# Side-chain swaps in a minibinder against a bacterial four helix bundle protein

The target is a bacterial four helix bundle protein.

Target sequence: MYARSFEELNIWQSSQDLSVQIYALFKACHDYGFKDQIQRAAVSVMNNIAEGFERESKADFARFLLISKASSGEVRSMLYLANKLNYLTKDQSDGLITSYKKLSTSIQSLRKSILQN

Starting binder sequence: MTLAERGRERYAFAREVRIFMRENRRELPNMYEFADNMLREADEDDPTDEELRAILNLLEDFAWLFMHFHGEAFERSLRRRQ

Backbone model:
């Protein structure tokens, strides 16, 4: 049996797990603007994978994967800033930066496989 | 099921996908090349357990995307091959 839903994709499952980690790490953060922005960016990674999958064309899916990859870059950018602002320790930020980098690479690899037919 | 057994089953499925793509390579050249490269990496590069897990996860996602877009044609082809 083969997948009929985005829930079976490892990139989606990983993006959701990382979103959970982002929410947990910023739960006590009092910079509500920063918190809101990074949490929305993390959820955007996950939701663009799901929305692209539901579009049913390879071109549409590839476009949504590009948006998802861009949102993962936004999260990474904000994680560097979160460390500089002392919202996260270096170990916390580096761990998530590495994880979003790996996810971004997987998203890009799959996007390339469907874009080039 | 063990990690090794999961790996072998995913590899076996990806192998069947690669056969289908070879038979249709004029229509699906980039997916054929992608699948072939990933399977070669899993077999030939002696990856660590972490690297193998990442390769197998990517192959699994590729297989799901392939079935999402080409599953009906693939199933027809598989039934004909006996």

All structures and binding outcomes described here are computational predictions, and none has been measured.

## 1. F62Y and F69L

With F62Y and F69L, the binder's predicted engagement with the target fades. In the starting design, both residues lie on helix 3, where F62 rests against target S113 and F69 against target S57, K58 and F61. One swap adds a hydroxyl and the other removes an aromatic ring. The variant cannot be placed reliably on the target, and either swap could be responsible. The starting design remains the current lead.

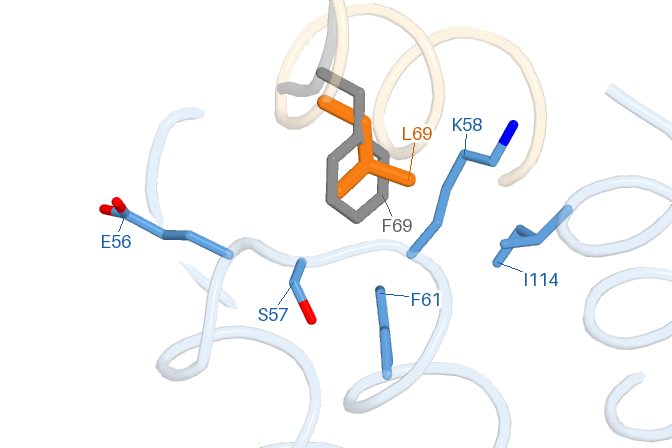
F69L beside target E56, S57, K58, F61 and I114, with the old side chain gray, the new one orange and target residues blue. Dashes in these pictures mark polar contacts in a single prediction; the description keeps to bonds found in a majority of the models.

## 2. F69N

F69N alone weakens predicted affinity for the target. Phenylalanine offers a broad nonpolar face to the ring of target F61 and the long side chain of target K58. A small polar amide probably cannot cover that surface, although the modelled complex is too uncertain to show where asparagine sits. F69 is retained.

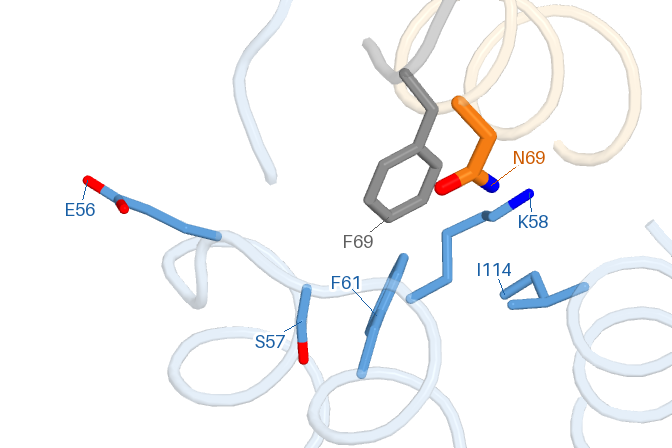
F69N with target E56, S57, K58, F61 and I114.

## 3. M31H and D61M

Once M31H and D61M are in place, the binder is expected to hold the target more loosely. M31, on helix 2, only grazes target K58 and S113. D61, on helix 3, lies against target L9, N10 and L110 and hydrogen-bonds to N10 and to the backbone of N10 and I11. Methionine cannot reproduce those bonds, making D61M the likelier cause, but the swaps are not separated and no dependable binding geometry emerges. Neither is kept.

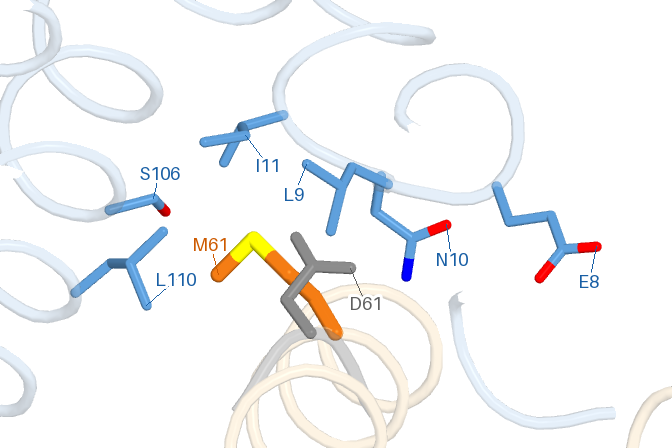
D61M among target L9, N10, I11 and L110.

## 4. N57Q and L65A

Engagement likely diminishes in the variant carrying N57Q and L65A. On helix 3, N57 touches target N10 and makes a backbone hydrogen bond with it, while L65 sits in a hydrophobic patch formed by target L9, F53, F61 and L110. Alanine would plausibly leave that patch underfilled, and the longer glutamine may also fit poorly. The new contacts cannot be assigned with confidence, and the current lead stands.

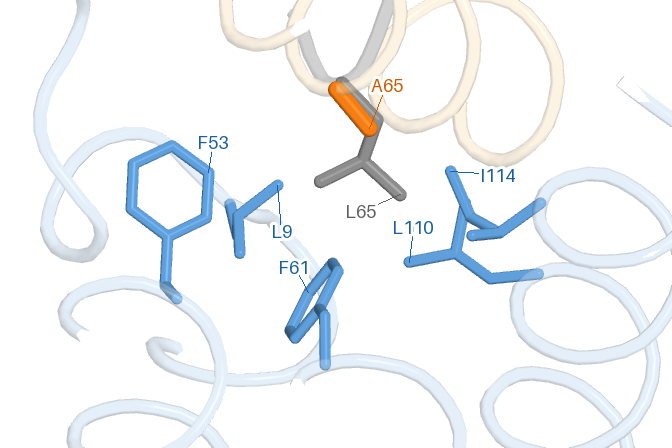
L65A facing target L9, F53, F61, L110 and I114.

## 5. N30H and E60Q

Together, N30H and E60Q leave predicted affinity about as it is. On helix 2, histidine keeps the contact that N30 makes with target N117 and also reaches Q116. On helix 3, glutamine preserves the hydrogen bond from E60 to target N10, which suggests that this bond does not require a negative charge. With no clear gain, neither swap is carried forward.

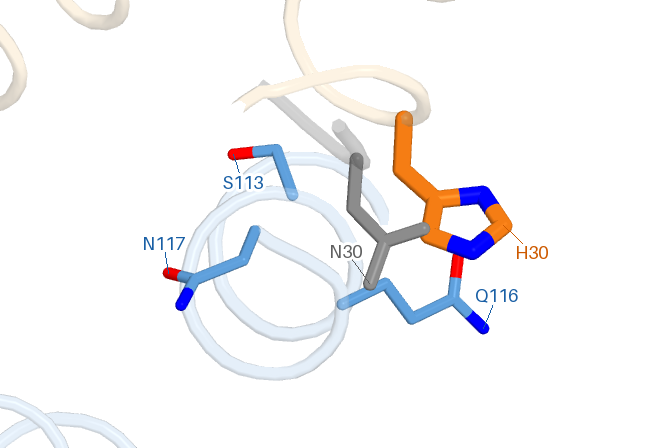
N30H near target S113, Q116 and N117.

## 6. E60Q and L65E

With E60Q and L65E introduced, the binder is predicted to bind more loosely. No trustworthy arrangement of the complex results, but E60Q is tolerated in variant 5, so suspicion falls on L65E. It would place a carboxylate against target L9, F53, F61 and L110, whose nonpolar side chains cannot compensate for stripping water from a charge. The current lead is unchanged.

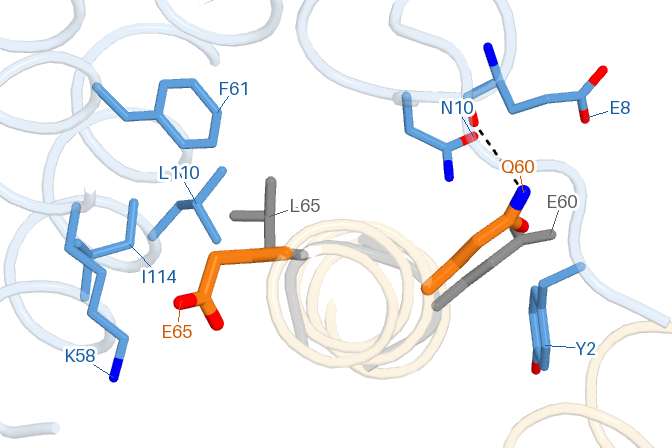
L65E and E60Q with target residues including N10, F61, L110 and I114.

## 7. W64I

The W64I variant's engagement with the target likely intensifies. Tryptophan at this helix 3 position lies against target Y2, A3 and E8. Isoleucine keeps E8 but trades the others for target L9 and F53, joining the hydrophobic patch already occupied by binder L65. The compact, branched side chain seems to fit this surface better than the bulky indole, even though binder F62 loses contact with target S113. This variant becomes the current lead.

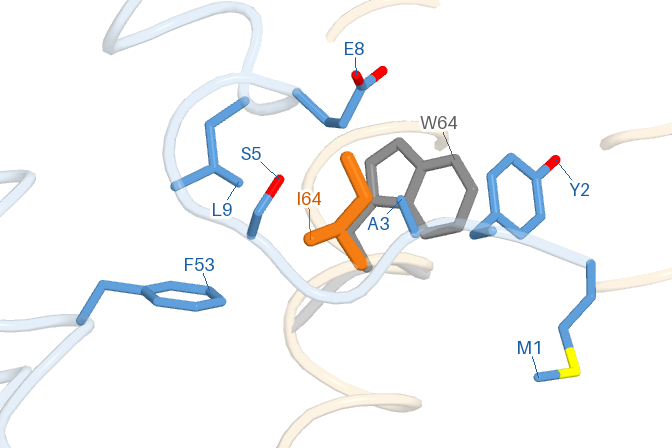
W64I among target Y2, A3, E8, L9 and F53.

## 8. D61E

D61E sharply weakens predicted affinity. The charge is conserved and the side chain grows by only a methylene, yet the binder no longer has a well-defined position on the target. The likely explanation is geometric: aspartate holds its carboxylate at the distance needed to bond with the backbone of target N10 and I11, and glutamate may overshoot. D61 stays.

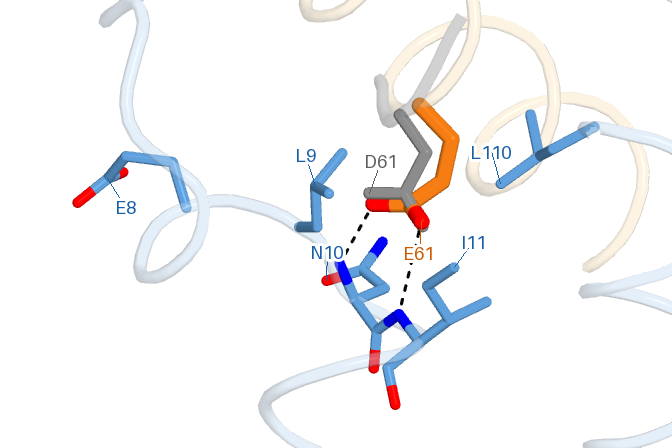
D61E beside target E8, L9, N10, I11 and L110.

## 9. F69Y

Once F69Y is made, the modelled binding is looser. In the current lead, F69 meets target E56, S57, K58 and F61, whereas tyrosine keeps only K58 and F61. Elsewhere, binder I64 loses target F53, and binder N30 loses a hydrogen bond to the backbone of target L115. Binder M31 gains packing and a backbone hydrogen bond with target N117, and binder F62 regains target S113. Accommodating the hydroxyl may shift the binder unfavorably, and the swap is dropped.

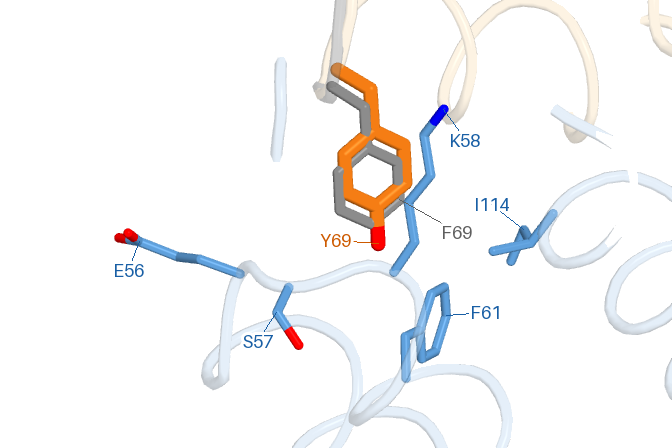
F69Y against target E56, S57, K58 and F61.

## 10. M67E and H68I

Engagement likely remains steady with M67E and H68I, both on helix 3. M67 only brushes target R4, whereas glutamate forms a salt bridge with it. H68 touches target F53 and E56 and hydrogen-bonds to the F53 backbone; isoleucine gives up that bond and rests on target R4 and F53. Binder I64 gains target R4 and binder F62 regains target S113, but binder I64 and L65 both lose target F53, and L65 also loses target L9. Gains and losses appear to cancel, and the current lead is retained.

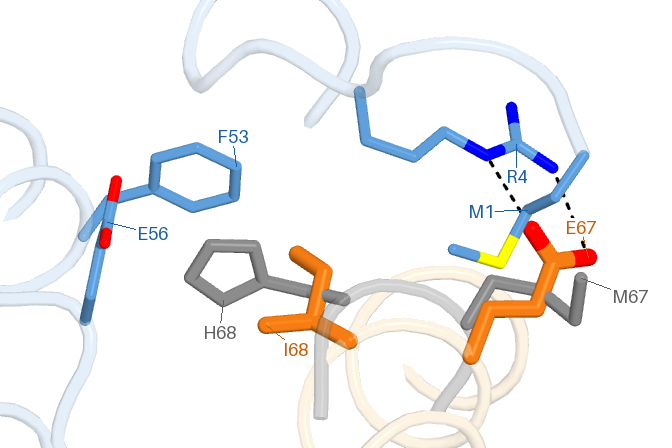
H68I and M67E with target M1, R4, F53 and E56.

## 11. A63L and L65I

The combination of A63L and L65I greatly improves predicted affinity. At position 63 of helix 3, leucine touches target Y2 as alanine does, but offers more nonpolar surface. I65 keeps target L9, F61 and L110 while giving up F53 and I114. Binder I64 now also reaches target Y2, and binder F62 again meets target S113. Better coverage of the tyrosine or a closer fit in the hydrophobic patch could explain the gain, but neither swap can be credited alone. Both join W64I in the current lead.

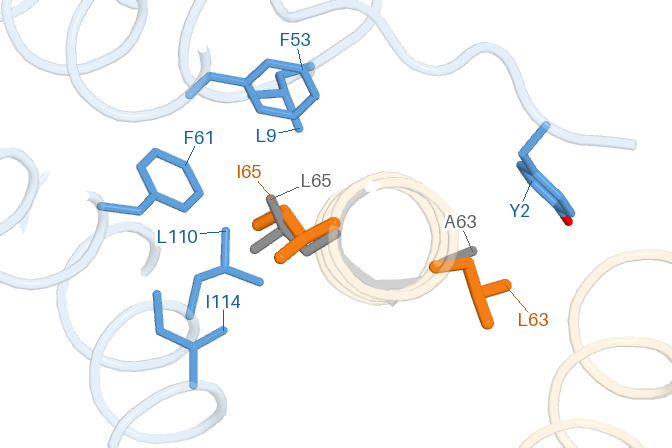
L65I and A63L with target Y2, L9, F53, F61, L110 and I114.

## 12. F69P and G71Q

With F69P and G71Q installed, the binder is expected to bind far more loosely. Proline removes the ring that covers target S57, K58 and F61 and, lacking a backbone amide hydrogen, probably distorts helix 3. G71, on the same helix, has only marginal contact with target R4. The variant has no reliable placement, so the effect of glutamine is unknown. Both swaps are discarded.

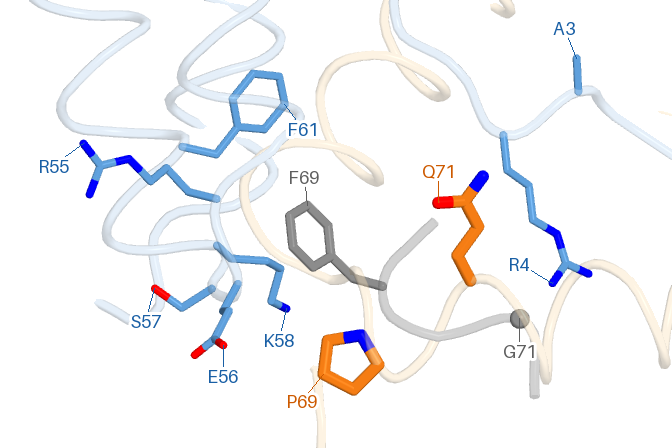
F69P and G71Q laid onto the earlier design's pose, near target R4, S57, K58 and F61.

## 13. D61S and M67D

Predicted engagement falls steeply with D61S and M67D. Serine is uncharged and probably too short to replace the hydrogen bonds from D61 to target N10 and I11. M67 rests against target R4 in the current lead; aspartate might pair with that arginine, but the model is too uncertain to tell. The loss agrees with the other replacements of D61, although M67D may contribute. Neither swap is kept.

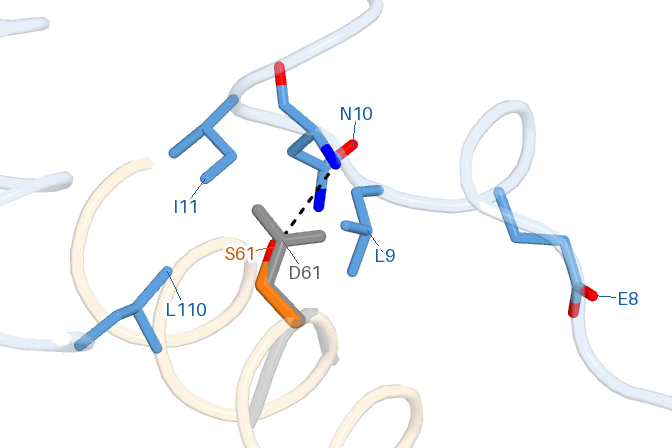
D61S near target E8, L9, N10, I11 and L110.

## 14. M21L

Once M21L is introduced, the binder is predicted to bind much as before. Neither side chain at this helix 1 position makes lasting contact with the target, which probably explains the tolerance. Binder M67 moves from target R4 to Y2, and binder E75 loses a salt bridge with target R4, without evident net effect. The current lead keeps M21.

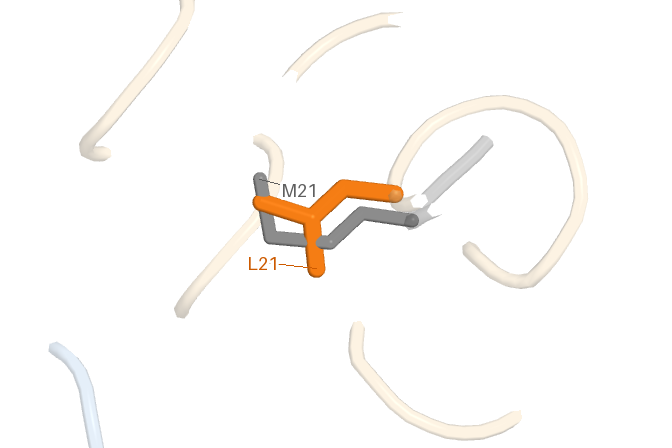
M21L, with no target residue close enough to be drawn.

## 15. L63F

L63F lowers computed affinity for the target. Phenylalanine touches target Y2 just as leucine does, and binder E60 gains a contact with the same tyrosine, so the contacts do not explain the loss. The larger, more rigid ring may be harder to accommodate. L63 is retained.

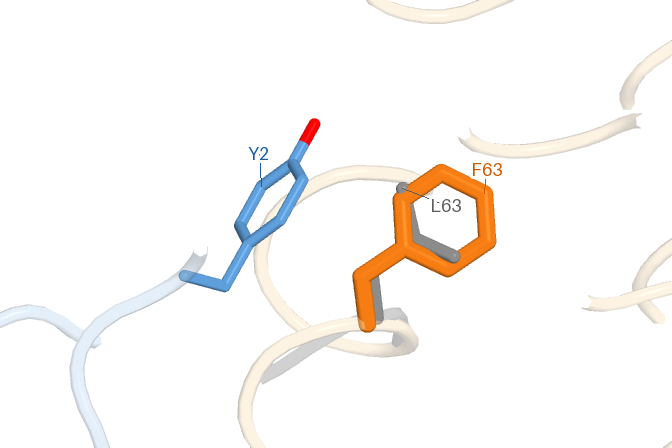
L63F next to target Y2.

## 16. R10L and E72R

With R10L and E72R, engagement likely strengthens. R10, on helix 1, lies against target Y2 and hydrogen-bonds to it, whereas leucine makes no persistent target contact. Position 72, on helix 3, has none before or after its swap, and binder L63 loses its contact with target Y2. These changes do not account for the improvement, which could reflect helix stability or redistributed charge. Both swaps enter the current lead.

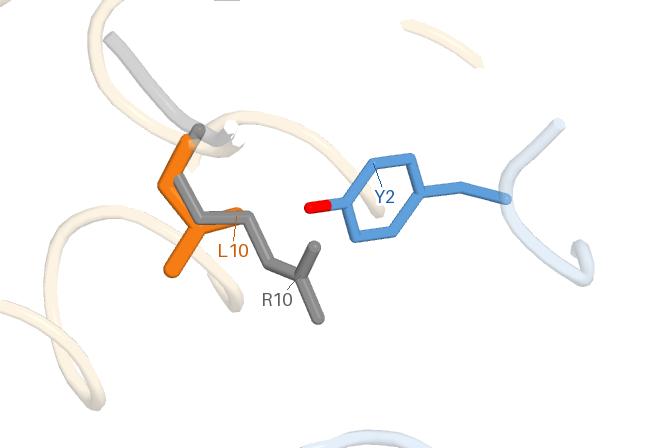
R10L beside target Y2.

## The final design and the target's preferences

The best design overall is variant 16, which carries R10L, A63L, W64I, L65I and E72R. It ranks far above the start in predicted binding, and its interface is modelled with confidence.

Final binder sequence: MTLAERGRELYAFAREVRIFMRENRRELPNMYEFADNMLREADEDDPTDEELRAILNLLEDFLIIFMHFHGRAFERSLRRRQ

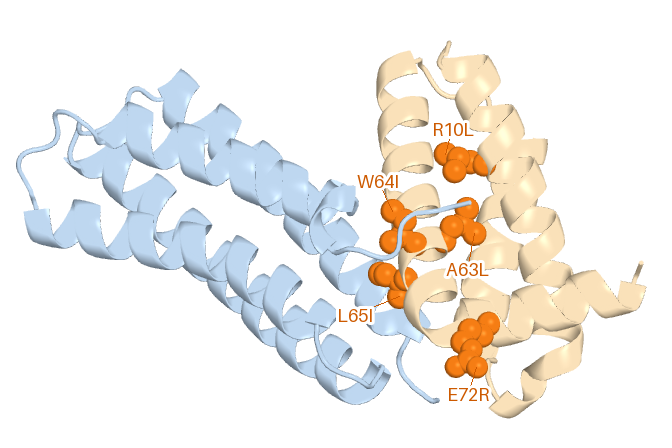
The final complex, with the target pale blue, the binder pale orange and side chains that differ from the start as orange spheres.

The predictions favor an interface carried by binder helix 3. Position 61 calls for aspartate, bonded to target N10 and I11. Positions 64 and 65 suit medium-sized aliphatic residues, here isoleucines, against target L9, F53, F61 and L110. Position 69 does best with phenylalanine over target S57, K58 and F61, and leucine is preferred to phenylalanine at 63.

Around this core, binder N57 and E60 hydrogen-bond to target N10, binder H68 bonds to the backbone of target F53, and binder E75 pairs with target R4. Binder F34 and L58, never varied, together cover target S106, S109, L110 and S113. Binder positions 21, 30, 60, 67 and 68 tolerate some change without clear benefit.

The predictions argue against lengthening or neutralizing binder D61, placing a tiny or charged residue at 65, using bulky aromatics at 63 or 64, and replacing F69, even with tyrosine.